Designing a minibinder for a nuclear transport factor 2 family protein

The target is a nuclear transport factor 2 family protein from Acidimicrobiales.

Target sequence: MDAPNPEVTQAVVDRVLIDSLQRAYADGVTRRSWGDVASLFLPDATVSLDLVTRPSIELDGPDAIVGFIGPAVDDFEFFEFAIVNSYVDLWPGADPTLATSRVFMCELRVPRGSKERSDAFGRYDDTYRKVDGTWRIASRRYRSLARFPDGTIHPFGG

Starting binder sequence: RRRRRLSAEEEADAEDFIDRRERKARRVGIPNSPALRAAARSLFEYMLDSGMTASELFRDPAF

Here is the predicted structure of the unmutated complex.
Amino acid sequence: MDAPNPEVTQAVVDRVLIDSLQRAYADGVTRRSWGDVASLFLPDATVSLDLVTRPSIELDGPDAIVGFIGPAVDDFEFFEFAIVNSYVDLWPGADPTLATSRVFMCELRVPRGSKERSDAFGRYDDTYRKVDGTWRIASRRYRSLARFPDGTIHPFGG
Amino acid sequence: RRRRRLSAEEEADAEDFIDRRERKARRVGIPNSPALRAAARSLFEYMLDSGMTASELFRDPAF
């Protein structure tokens, strides 16, 4: 029986590794383990938060990223991050060190002092780089899609 | 476009905002760093340019 093509085998490995990276993010934010979350980003990684009606907030580097996220998550008594669906595109331009993804995600939340849910739905457009055998997040663009119960619905995030 | 120049009062307000961000970060286990301070300053400048309050800024983002 023929062995799998080495390129096909590597594609499977890389998809599993990137999926694990995305799940590690969801796990780390839900556990509020900001050191673990920071380690998932490259030192020069960037995050852009698209607020739709205002200029995007730009965060440069892991410390800025978790320094924004951590205190904000602390305002919620309950906070659970879920990946709704993820699509990964490997090796754009045939570069085996690059990957991109489109991630639909949500945050299931209850603010401190409230019994009301405050859920957020969004989309990440991520890029990843493989450095020394390890995949990490190189950039993320977040765009809000919907908030419940009190929010604007932005169809399809672009 | 170059960063806006801050008045003496705005510089004092920026430093106070940065100190508060550092305290909030330490509360959740994020150590202070020069990068964290720089990010906090950039957020303060964003708030000045956009007219957004801190309350508005941190109320709505998802992560």
């Amino acid at each position: 029986m023929d062995a799998p093509n080495p390129e096909v085998t590597q594609a499977v490995v890389d998809r599993v590794l990137i999926d694990s990276l995305q799940r590690a993010y969801a796990d780390g934010v839900t556990r509020r383990s900001w050191g673990d979350v920071a380690s998932l980003f490259l030192p020069d990684a960037t995050v852009s938060l698209d607020l739709v009606t205002r200029p995007s907030i730009e965060l440069d580097g892991p410390d800025a990223i978790v320094g924004f996220i951590g205190p904000a998550v602390d305002d919620f008594e309950f906070f659970e991050f879920a990946i709704v669906n993820s699509y990964v595109d490997l090796w754009p331009g045939a570069d085996p060190t690059l990957a991109t993804s489109r991630v639909f995600m949500c945050e299931l939340r209850v603010p401190r002092g409230s019994k009301e849910r405050s859920d957020a739905f969004g989309r990440y457009d991520d890029t990843y780089r493989k450095v020394d055998g390890t995949w990490r997040i190189a950039s993320r663009r977040y765009r809000s899609l919907a908030r419940f119960p009190d929010g604007t619905i932005h169809p399809f995030g672009g | 476009r170059r960063r806006r120049r801050l008045s003496a009062e705005e510089e004092a307000d920026a430093e106070d905002f940065i100190d508060r961000r550092e305290r909030k970060a330490r509360r959740v286990g994020i150590p202070n760093s020069p990068a964290l301070r720089a990010a906090a300053r950039s957020l303060f400048e964003y708030m000045l340019d956009s007219g957004m309050t801190a309350s508005e800024l941190f109320r709505d983002p998802a992560f």

Nothing here was measured: all structures and all effects on binding are a model's predictions.

1. Problem: With the starting binder as the reference, what does Glu56Phe/Phe58His/Phe63Leu do in helix 3 and the tail? Solution: The modelled interface deteriorates sharply, and the variant cannot be placed reliably. In the reference, binder Glu56 only grazes target Arg54, but Phe58 rests on target Phe68, and Phe63 sits among target Ile69, Ala72, Val73, Phe79 and Glu107. Replacing both rings may remove too much nonpolar contact, though no single change can be blamed.

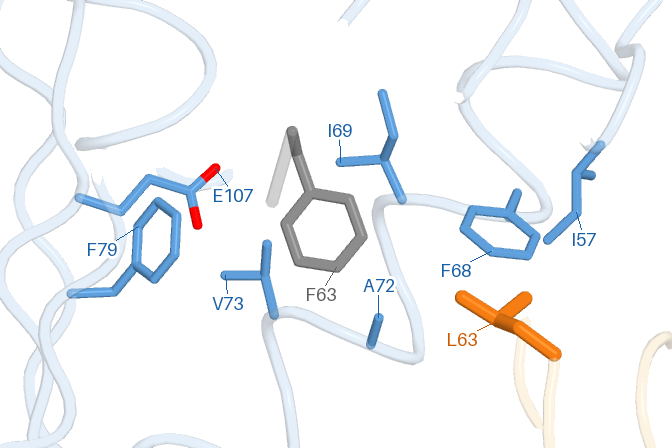
Phe63Leu overlaid on the reference pose near target Ile69, Val73 and Phe79, with the old side chain gray, the new one orange and target residues blue. Throughout, dashed lines are the polar contacts of just the one model drawn; the text goes by what most predictions agree on, which may be fewer bonds.

2. Problem: How does Arg21Thr/Arg59Gln, in helices 1 and 3, compare? Solution: Predicted affinity is lower. Binder Arg21 hydrogen-bonds to the backbone of target Gly67 and lies against Pro71, whereas the short threonine only brushes Gly67. Gln59 adds a backbone hydrogen bond with target Arg109 where arginine had no lasting contact. The lost reach at position 21 plausibly outweighs that gain.

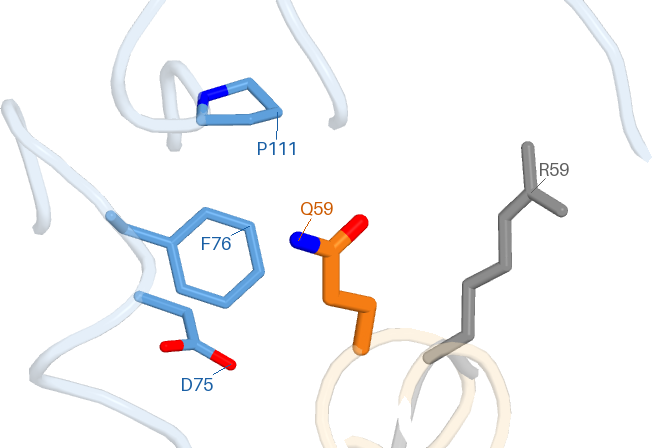
Arg59Gln with target Asp75, Phe76 and Pro111.

3. Problem: What follows from Leu43Thr/Phe58His/Asp60Leu, in helices 2 and 3? Solution: The modelled interaction gets weaker. Binder Leu43 and Phe58 both cover target Phe68 in the reference, but Thr43 hardly reaches it and His58 moves to target Phe76. Position 60 trades its backbone hydrogen bond with target Arg147 for one with Arg109. The binder shifts, losing hydrogen bonds from its Arg21, Ser33 and Tyr46, which suggests that nonpolar cover on target Phe68 helps hold it in register.

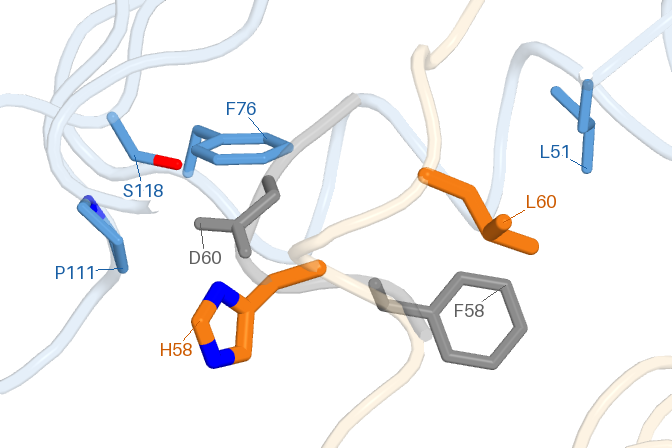
Phe58His/Asp60Leu near target Leu51, Phe76 and Pro111, with the old binder overlaid on the new pose.

4. Problem: Where does Arg21Lys/Lys24Glu/Phe63Met, in helix 1 and the tail, leave the design? Solution: Predicted affinity is far lower, with no trustworthy pose. In the reference, binder Arg21 and Lys24 both touch target Pro71, and Phe63 occupies a largely nonpolar site. Glutamate at 24 would bring negative charge near target Asp74 and Asp75, so repulsion is one possible cause.

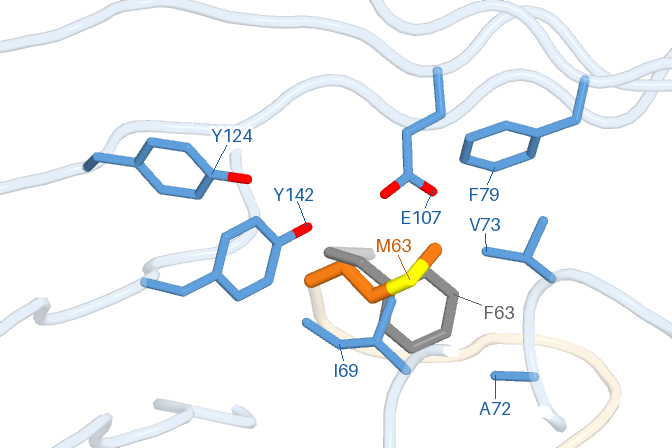
Phe63Met with target Ile69, Phe79 and Tyr124.

5. Problem: What happens with Glu56Pro/Leu57Lys/Phe58Glu, all in helix 3? Solution: The modelled interaction gets much weaker, and its geometry is uncertain. Binder Leu57 and Phe58 ordinarily meet target Ile57 and Phe68, greasy partners that offer charged replacements little. Proline, lacking a backbone NH, may also disturb the helix.

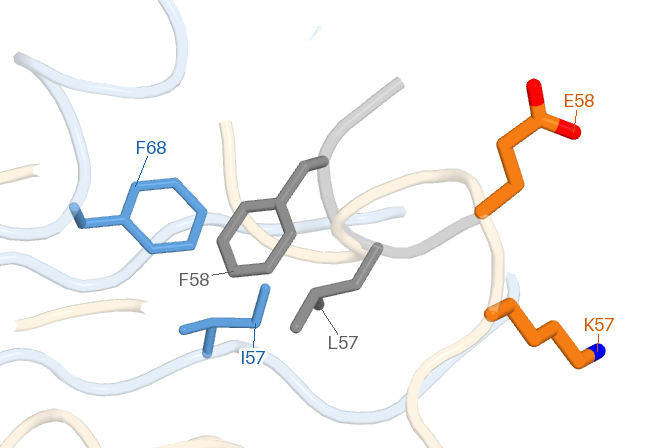
Leu57Lys/Phe58Glu overlaid on the reference pose beside target Ile57 and Phe68.

6. Problem: How does Glu56Lys/Asp60Glu/Ala62Val, in helix 3 and the tail, fare? Solution: The modelled interface deteriorates greatly, leaving no dependable placement. In the reference, binder Glu56 is near target Arg54, Asp60 makes a backbone hydrogen bond with target Arg147, and Ala62 touches target Tyr142. Lysine could repel the nearby arginine and valine could crowd the tail, but neither idea is tested alone.

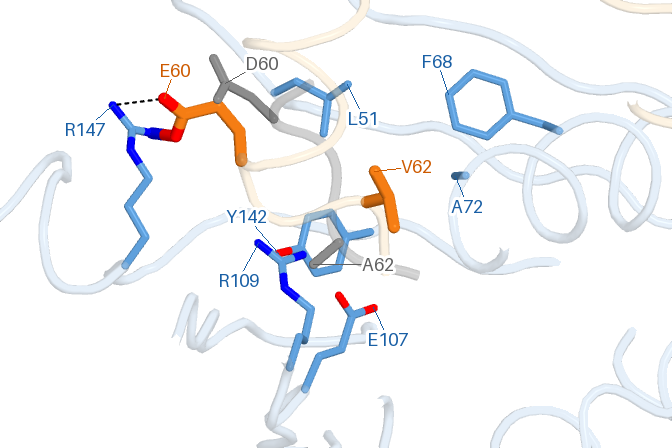
Ala62Val/Asp60Glu with target Arg109, Tyr142 and Arg147.

7. Problem: What is the effect of Ala35Lys/Glu56Gln/Pro61Gln, spread over helix 2, helix 3 and the tail? Solution: The variant has lower predicted affinity. Binder Ala35 fits against target Asp63, while lysine makes only glancing contacts, and Gln56 has no regular partner. Gln61 touches target Leu51 and forms a backbone hydrogen bond with Arg109, but gives up proline's contact with target Phe68. Uncovering that ring may again be costly.

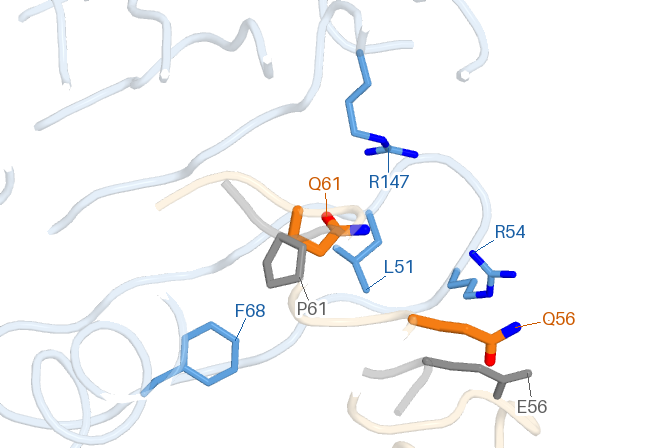
Pro61Gln/Glu56Gln with target Leu51, Arg54 and Phe68.

8. Problem: What does Arg21Ala/Glu56Leu/Leu57Phe do in helices 1 and 3? Solution: Predicted affinity is much lower, and the model settles on no convincing arrangement. Alanine cannot supply binder Arg21's side-chain hydrogen bond to target Gly67. Phenylalanine may also fit poorly where binder Leu57 meets target Ile57, despite being nonpolar.

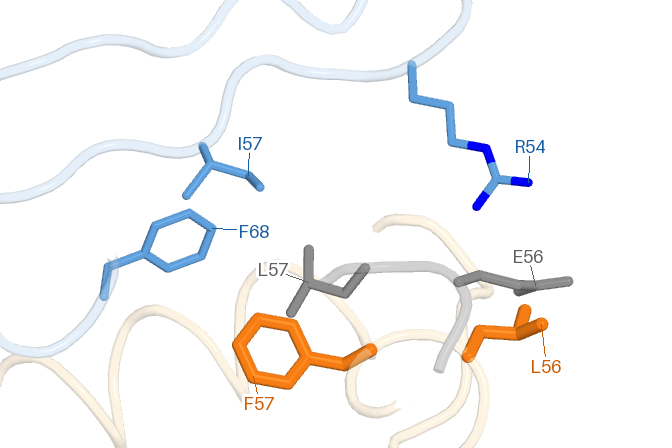
Leu57Phe/Glu56Leu overlaid on the reference pose near target Arg54, Ile57 and Phe68.

9. Problem: How does the binder respond to Met52Phe/Asp60Gly, in the loop before helix 3 and in that helix? Solution: A large deterioration of the modelled interface follows. Binder Phe52 keeps methionine's contact with target Arg54 and adds Leu51. Gly60 retains the backbone hydrogen bond with target Arg147 but no longer presses against it, and binder Phe63 leaves target Ala72. These small differences hardly explain the loss, though glycine may loosen the helix.

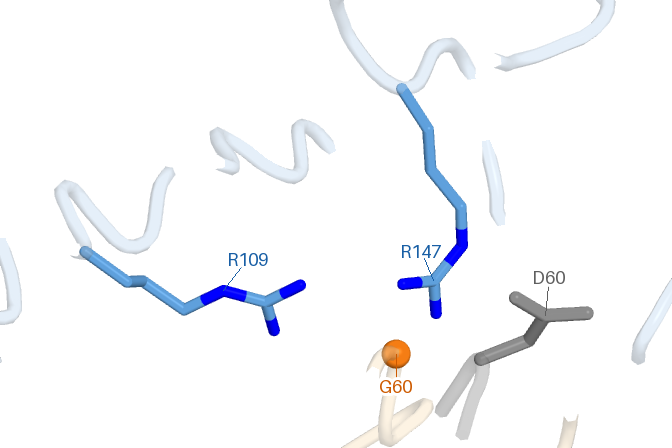
Asp60Gly with target Arg109 and Arg147.

10. Problem: What comes of Arg21Tyr/Ser33Asp/Leu57Met, in helix 1, the following loop and helix 3? Solution: The modelled interaction becomes far weaker, without a credible pose. Binder Ser33 hydrogen-bonds to target Asp63 in the reference, so aspartate would set like charges together. That is a plausible cause, although the contacts with target Gly67 and Ile57 are open to disruption at the same time.

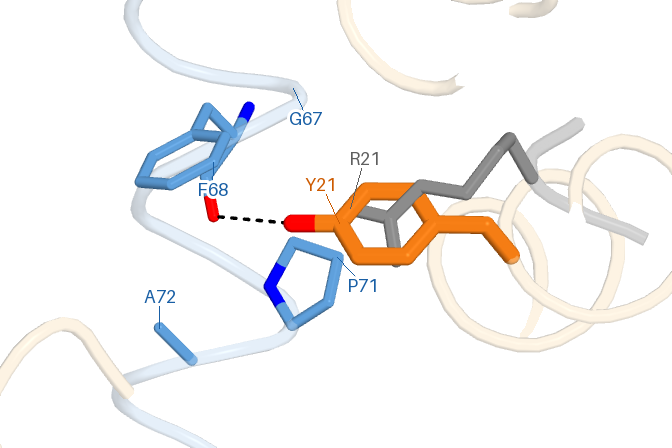
Arg21Tyr with target Gly67, Phe68 and Pro71.

11. Problem: How does Leu43Trp/Phe58Leu/Phe63Ile, in helix 2, helix 3 and the tail, compare? Solution: Predicted affinity ends up far lower, and the binder's position is unresolved. Binder Leu43 and Phe58 share target Phe68 in the reference; one grows and the other shrinks, while the tail loses its ring. All the replacements are nonpolar, so shape probably matters as well as greasiness.

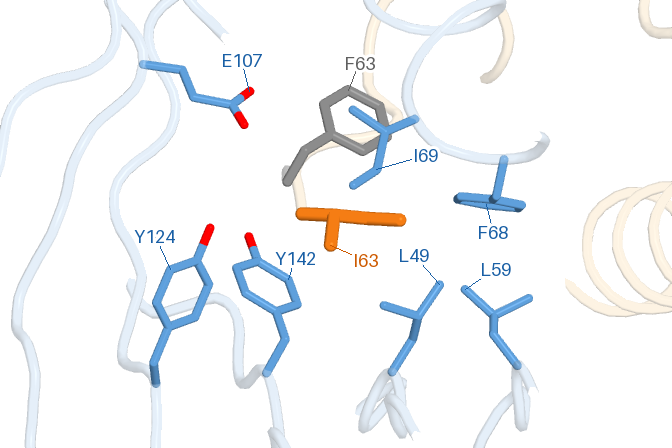
Phe63Ile with target Phe68, Ile69 and Tyr124.

12. Problem: What does Met52Thr/Ala62Phe/Phe63Arg do in the loop before helix 3 and the tail? Solution: The modelled interface deteriorates. Binder Thr52 adds a hydrogen bond to target Arg54, but the pose shifts. Phe62 lies by target Val52, Thr53 and His154, away from alanine's partner Tyr142, and Arg63 loses phenylalanine's contacts, including backbone hydrogen bonds with target Tyr25 and Tyr124. The tail's new site apparently does not compensate.

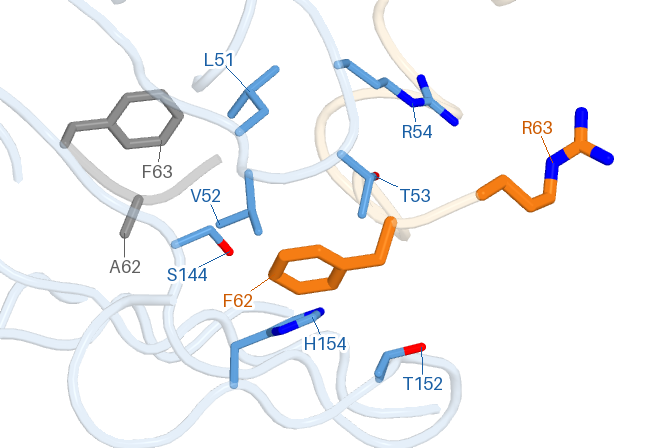
Phe63Arg/Ala62Phe near target Val52, Arg54 and His154, with the old binder overlaid on the new pose.

13. Problem: Where does Lys24Arg/Ala35Gly, in helices 1 and 2, lead? Solution: Predicted affinity is higher, and this variant becomes the reference. Binder Arg24 keeps lysine's contact with target Pro71, adding a hydrogen bond to its backbone and a salt bridge with target Asp75. Gly35 merely skims target Asp63, where alanine sat snugly. Arginine's broad charged tip may explain the gain, but the changes are not separated.

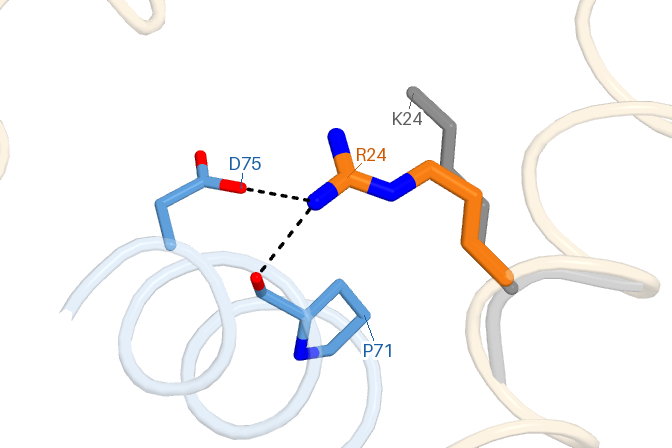
Lys24Arg with target Pro71 and Asp75.

14. Problem: What happens with Arg21Tyr/Ala39Leu/Phe63Asn, in helix 1, helix 2 and the tail? Solution: The modelled interaction gets stronger, and all three changes carry forward. Binder Tyr21 preserves the hydrogen bond to target Gly67 and also lies against it. Leu39 extends alanine's contact with target Ala64 to Gly67 and Phe68, plausibly filling spare room. Asn63 loses target Ala72 but keeps backbone hydrogen bonds with Tyr25, Glu107 and Tyr124, so the tail's ring is dispensable here. Tyr21 also appears in variant 10, whose loss may therefore stem from its other changes.

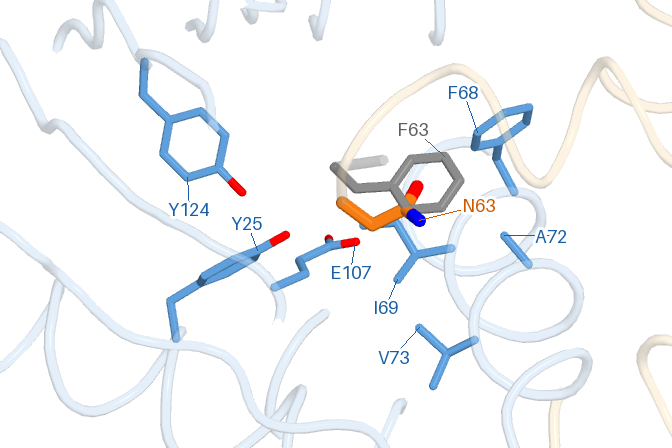
Phe63Asn with target Tyr25, Ile69, Glu107 and Tyr124.

15. Problem: How does Ile30Val/Leu39Lys, in the first connecting loop and helix 2, fare? Solution: The modelled interface deteriorates severely. Binder Val30 still meets target Trp34 and adds Val66 and Gly67, while Lys39 keeps target Phe68 but leaves Ala64 and Gly67 for Ile57 and Leu59. The binder moves, breaking the hydrogen bonds from its Tyr21 to target Gly67 and its Ser33 to target Asp63. A charge probably suits this nonpolar patch poorly.

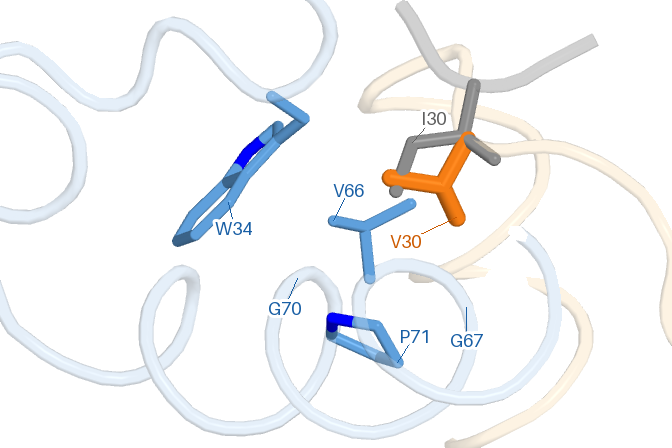
Ile30Val with target Trp34, Val66 and Gly67.

16. Problem: What results from Arg3Asn/Ala54Leu/Asp60Glu, near the N-terminus and in helix 3? Solution: The modelled interface improves, giving a new reference. Binder positions 3 and 54 have no lasting target contact before or after. Glu60 keeps the backbone hydrogen bond with target Arg147 and exchanges aspartate's salt bridge with target Arg54 for contact with Leu51, while binder Arg24 leaves target Pro71. The contacts do not clearly explain the gain, and Asp60Glu also features in the large loss of variant 6.

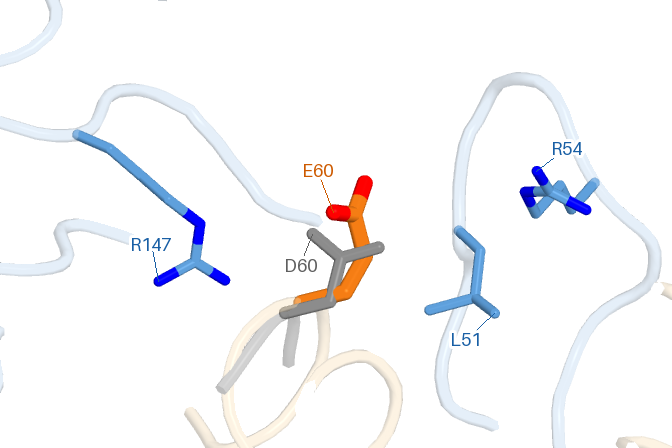
Asp60Glu with target Leu51, Arg54 and Arg147.

17. Problem: What is the effect of Arg24Lys/Phe58Tyr, in helices 1 and 3? Solution: Predicted affinity is essentially unchanged, so the reference stays. Binder Lys24 touches target Pro71 in place of arginine's salt bridge with Asp75, and Tyr58 meets target Phe68, Pro71 and Ala72 just as phenylalanine does. Keeping a positive charge and a six-membered ring seems sufficient here, even without that salt bridge.

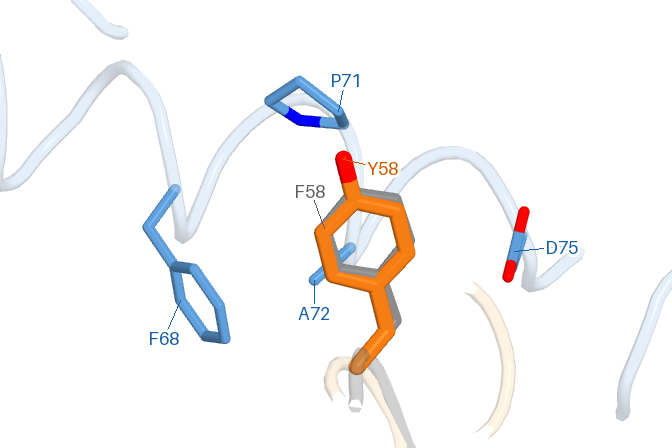
Phe58Tyr with target Phe68, Pro71 and Ala72.

18. Problem: How does Tyr21Leu/Met52Tyr/Ala62Glu, in helix 1, the loop before helix 3 and the tail, compare? Solution: The modelled interaction is much weaker. Binder Leu21 cannot replace tyrosine's hydrogen bond to target Gly67 and scarcely reaches Pro71. Tyr52 stays on target Arg54 and adds a hydrogen bond to the backbone of Thr53, but Glu62 loses even alanine's faint contacts, and binder Pro61 leaves target Leu49. The missing donor at position 21 is a likely contributor.

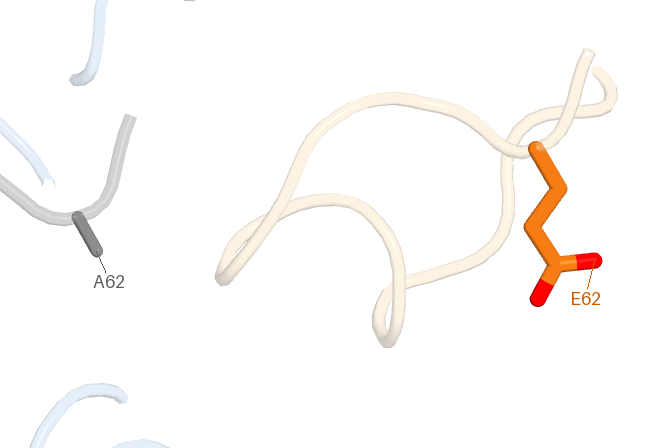
Ala62Glu, with the old binder overlaid on the new pose and no target residue near enough to draw.

19. Problem: What does Leu57Tyr/Asn63Val do in helix 3 and the tail? Solution: Predicted affinity is far lower. Both replaced residues touch the target only lightly in the reference. Binder Tyr57 now meets target Leu51 and Ile57, while Val63 meets target Phe68 and Ile69 and makes backbone hydrogen bonds with Tyr25, Glu107 and Tyr124. However, binder Pro61 loses target Leu49 and Phe68, so the added contacts may come at the expense of the proline's fit.

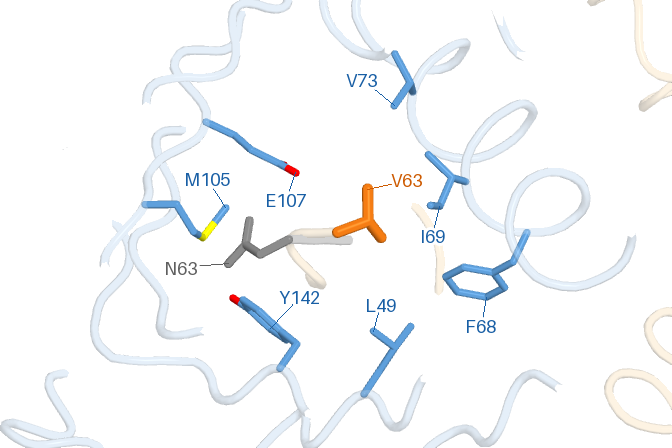
Asn63Val with target Phe68, Ile69 and Glu107.

The best design overall is variant 16, which carries Arg3Asn/Arg21Tyr/Lys24Arg/Ala35Gly/Ala39Leu/Ala54Leu/Asp60Glu/Phe63Asn. Its predicted affinity is far higher than that of the starting binder, and its interface is modelled with confidence.

Final binder sequence: RRNRRLSAEEEADAEDFIDRYERRARRVGIPNSPGLRALARSLFEYMLDSGMTLSELFREPAN

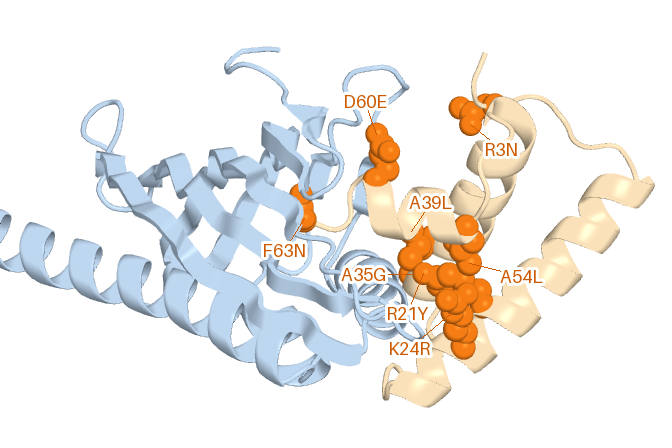
The whole final complex, with the target pale blue, the binder pale orange and side chains that differ from the start as orange spheres.

The predictions favor a binder that surrounds target Phe68 with well-fitting nonpolar side chains: Leu39, Leu43, Pro61 and phenylalanine or tyrosine at 58. Along the same target helix, they favor a long hydrogen-bond donor at binder position 21, tyrosine or arginine, for the backbone of Gly67, and a positive residue at 24 near Asp75. Binder Ser33 pairs with target Asp63, while Val28 and Ile30 cover target Gly70, Asp74 and Trp34. On the other flank, binder Tyr46 lies on target Leu51, Pro55 and Ile57, Met52 meets target Arg54, and the backbone at 59 and 60 bonds with target Arg147.

Because changes come in groups, the warnings are inferences. The predictions disfavor acidic residues at binder positions 24 and 33, charges at 39 and 58, short or purely nonpolar side chains at 21, glycine or leucine in place of the acid at 60, larger residues at 62, and replacing Leu57. Extra contacts are not favored when they displace the residues that cover target Phe68.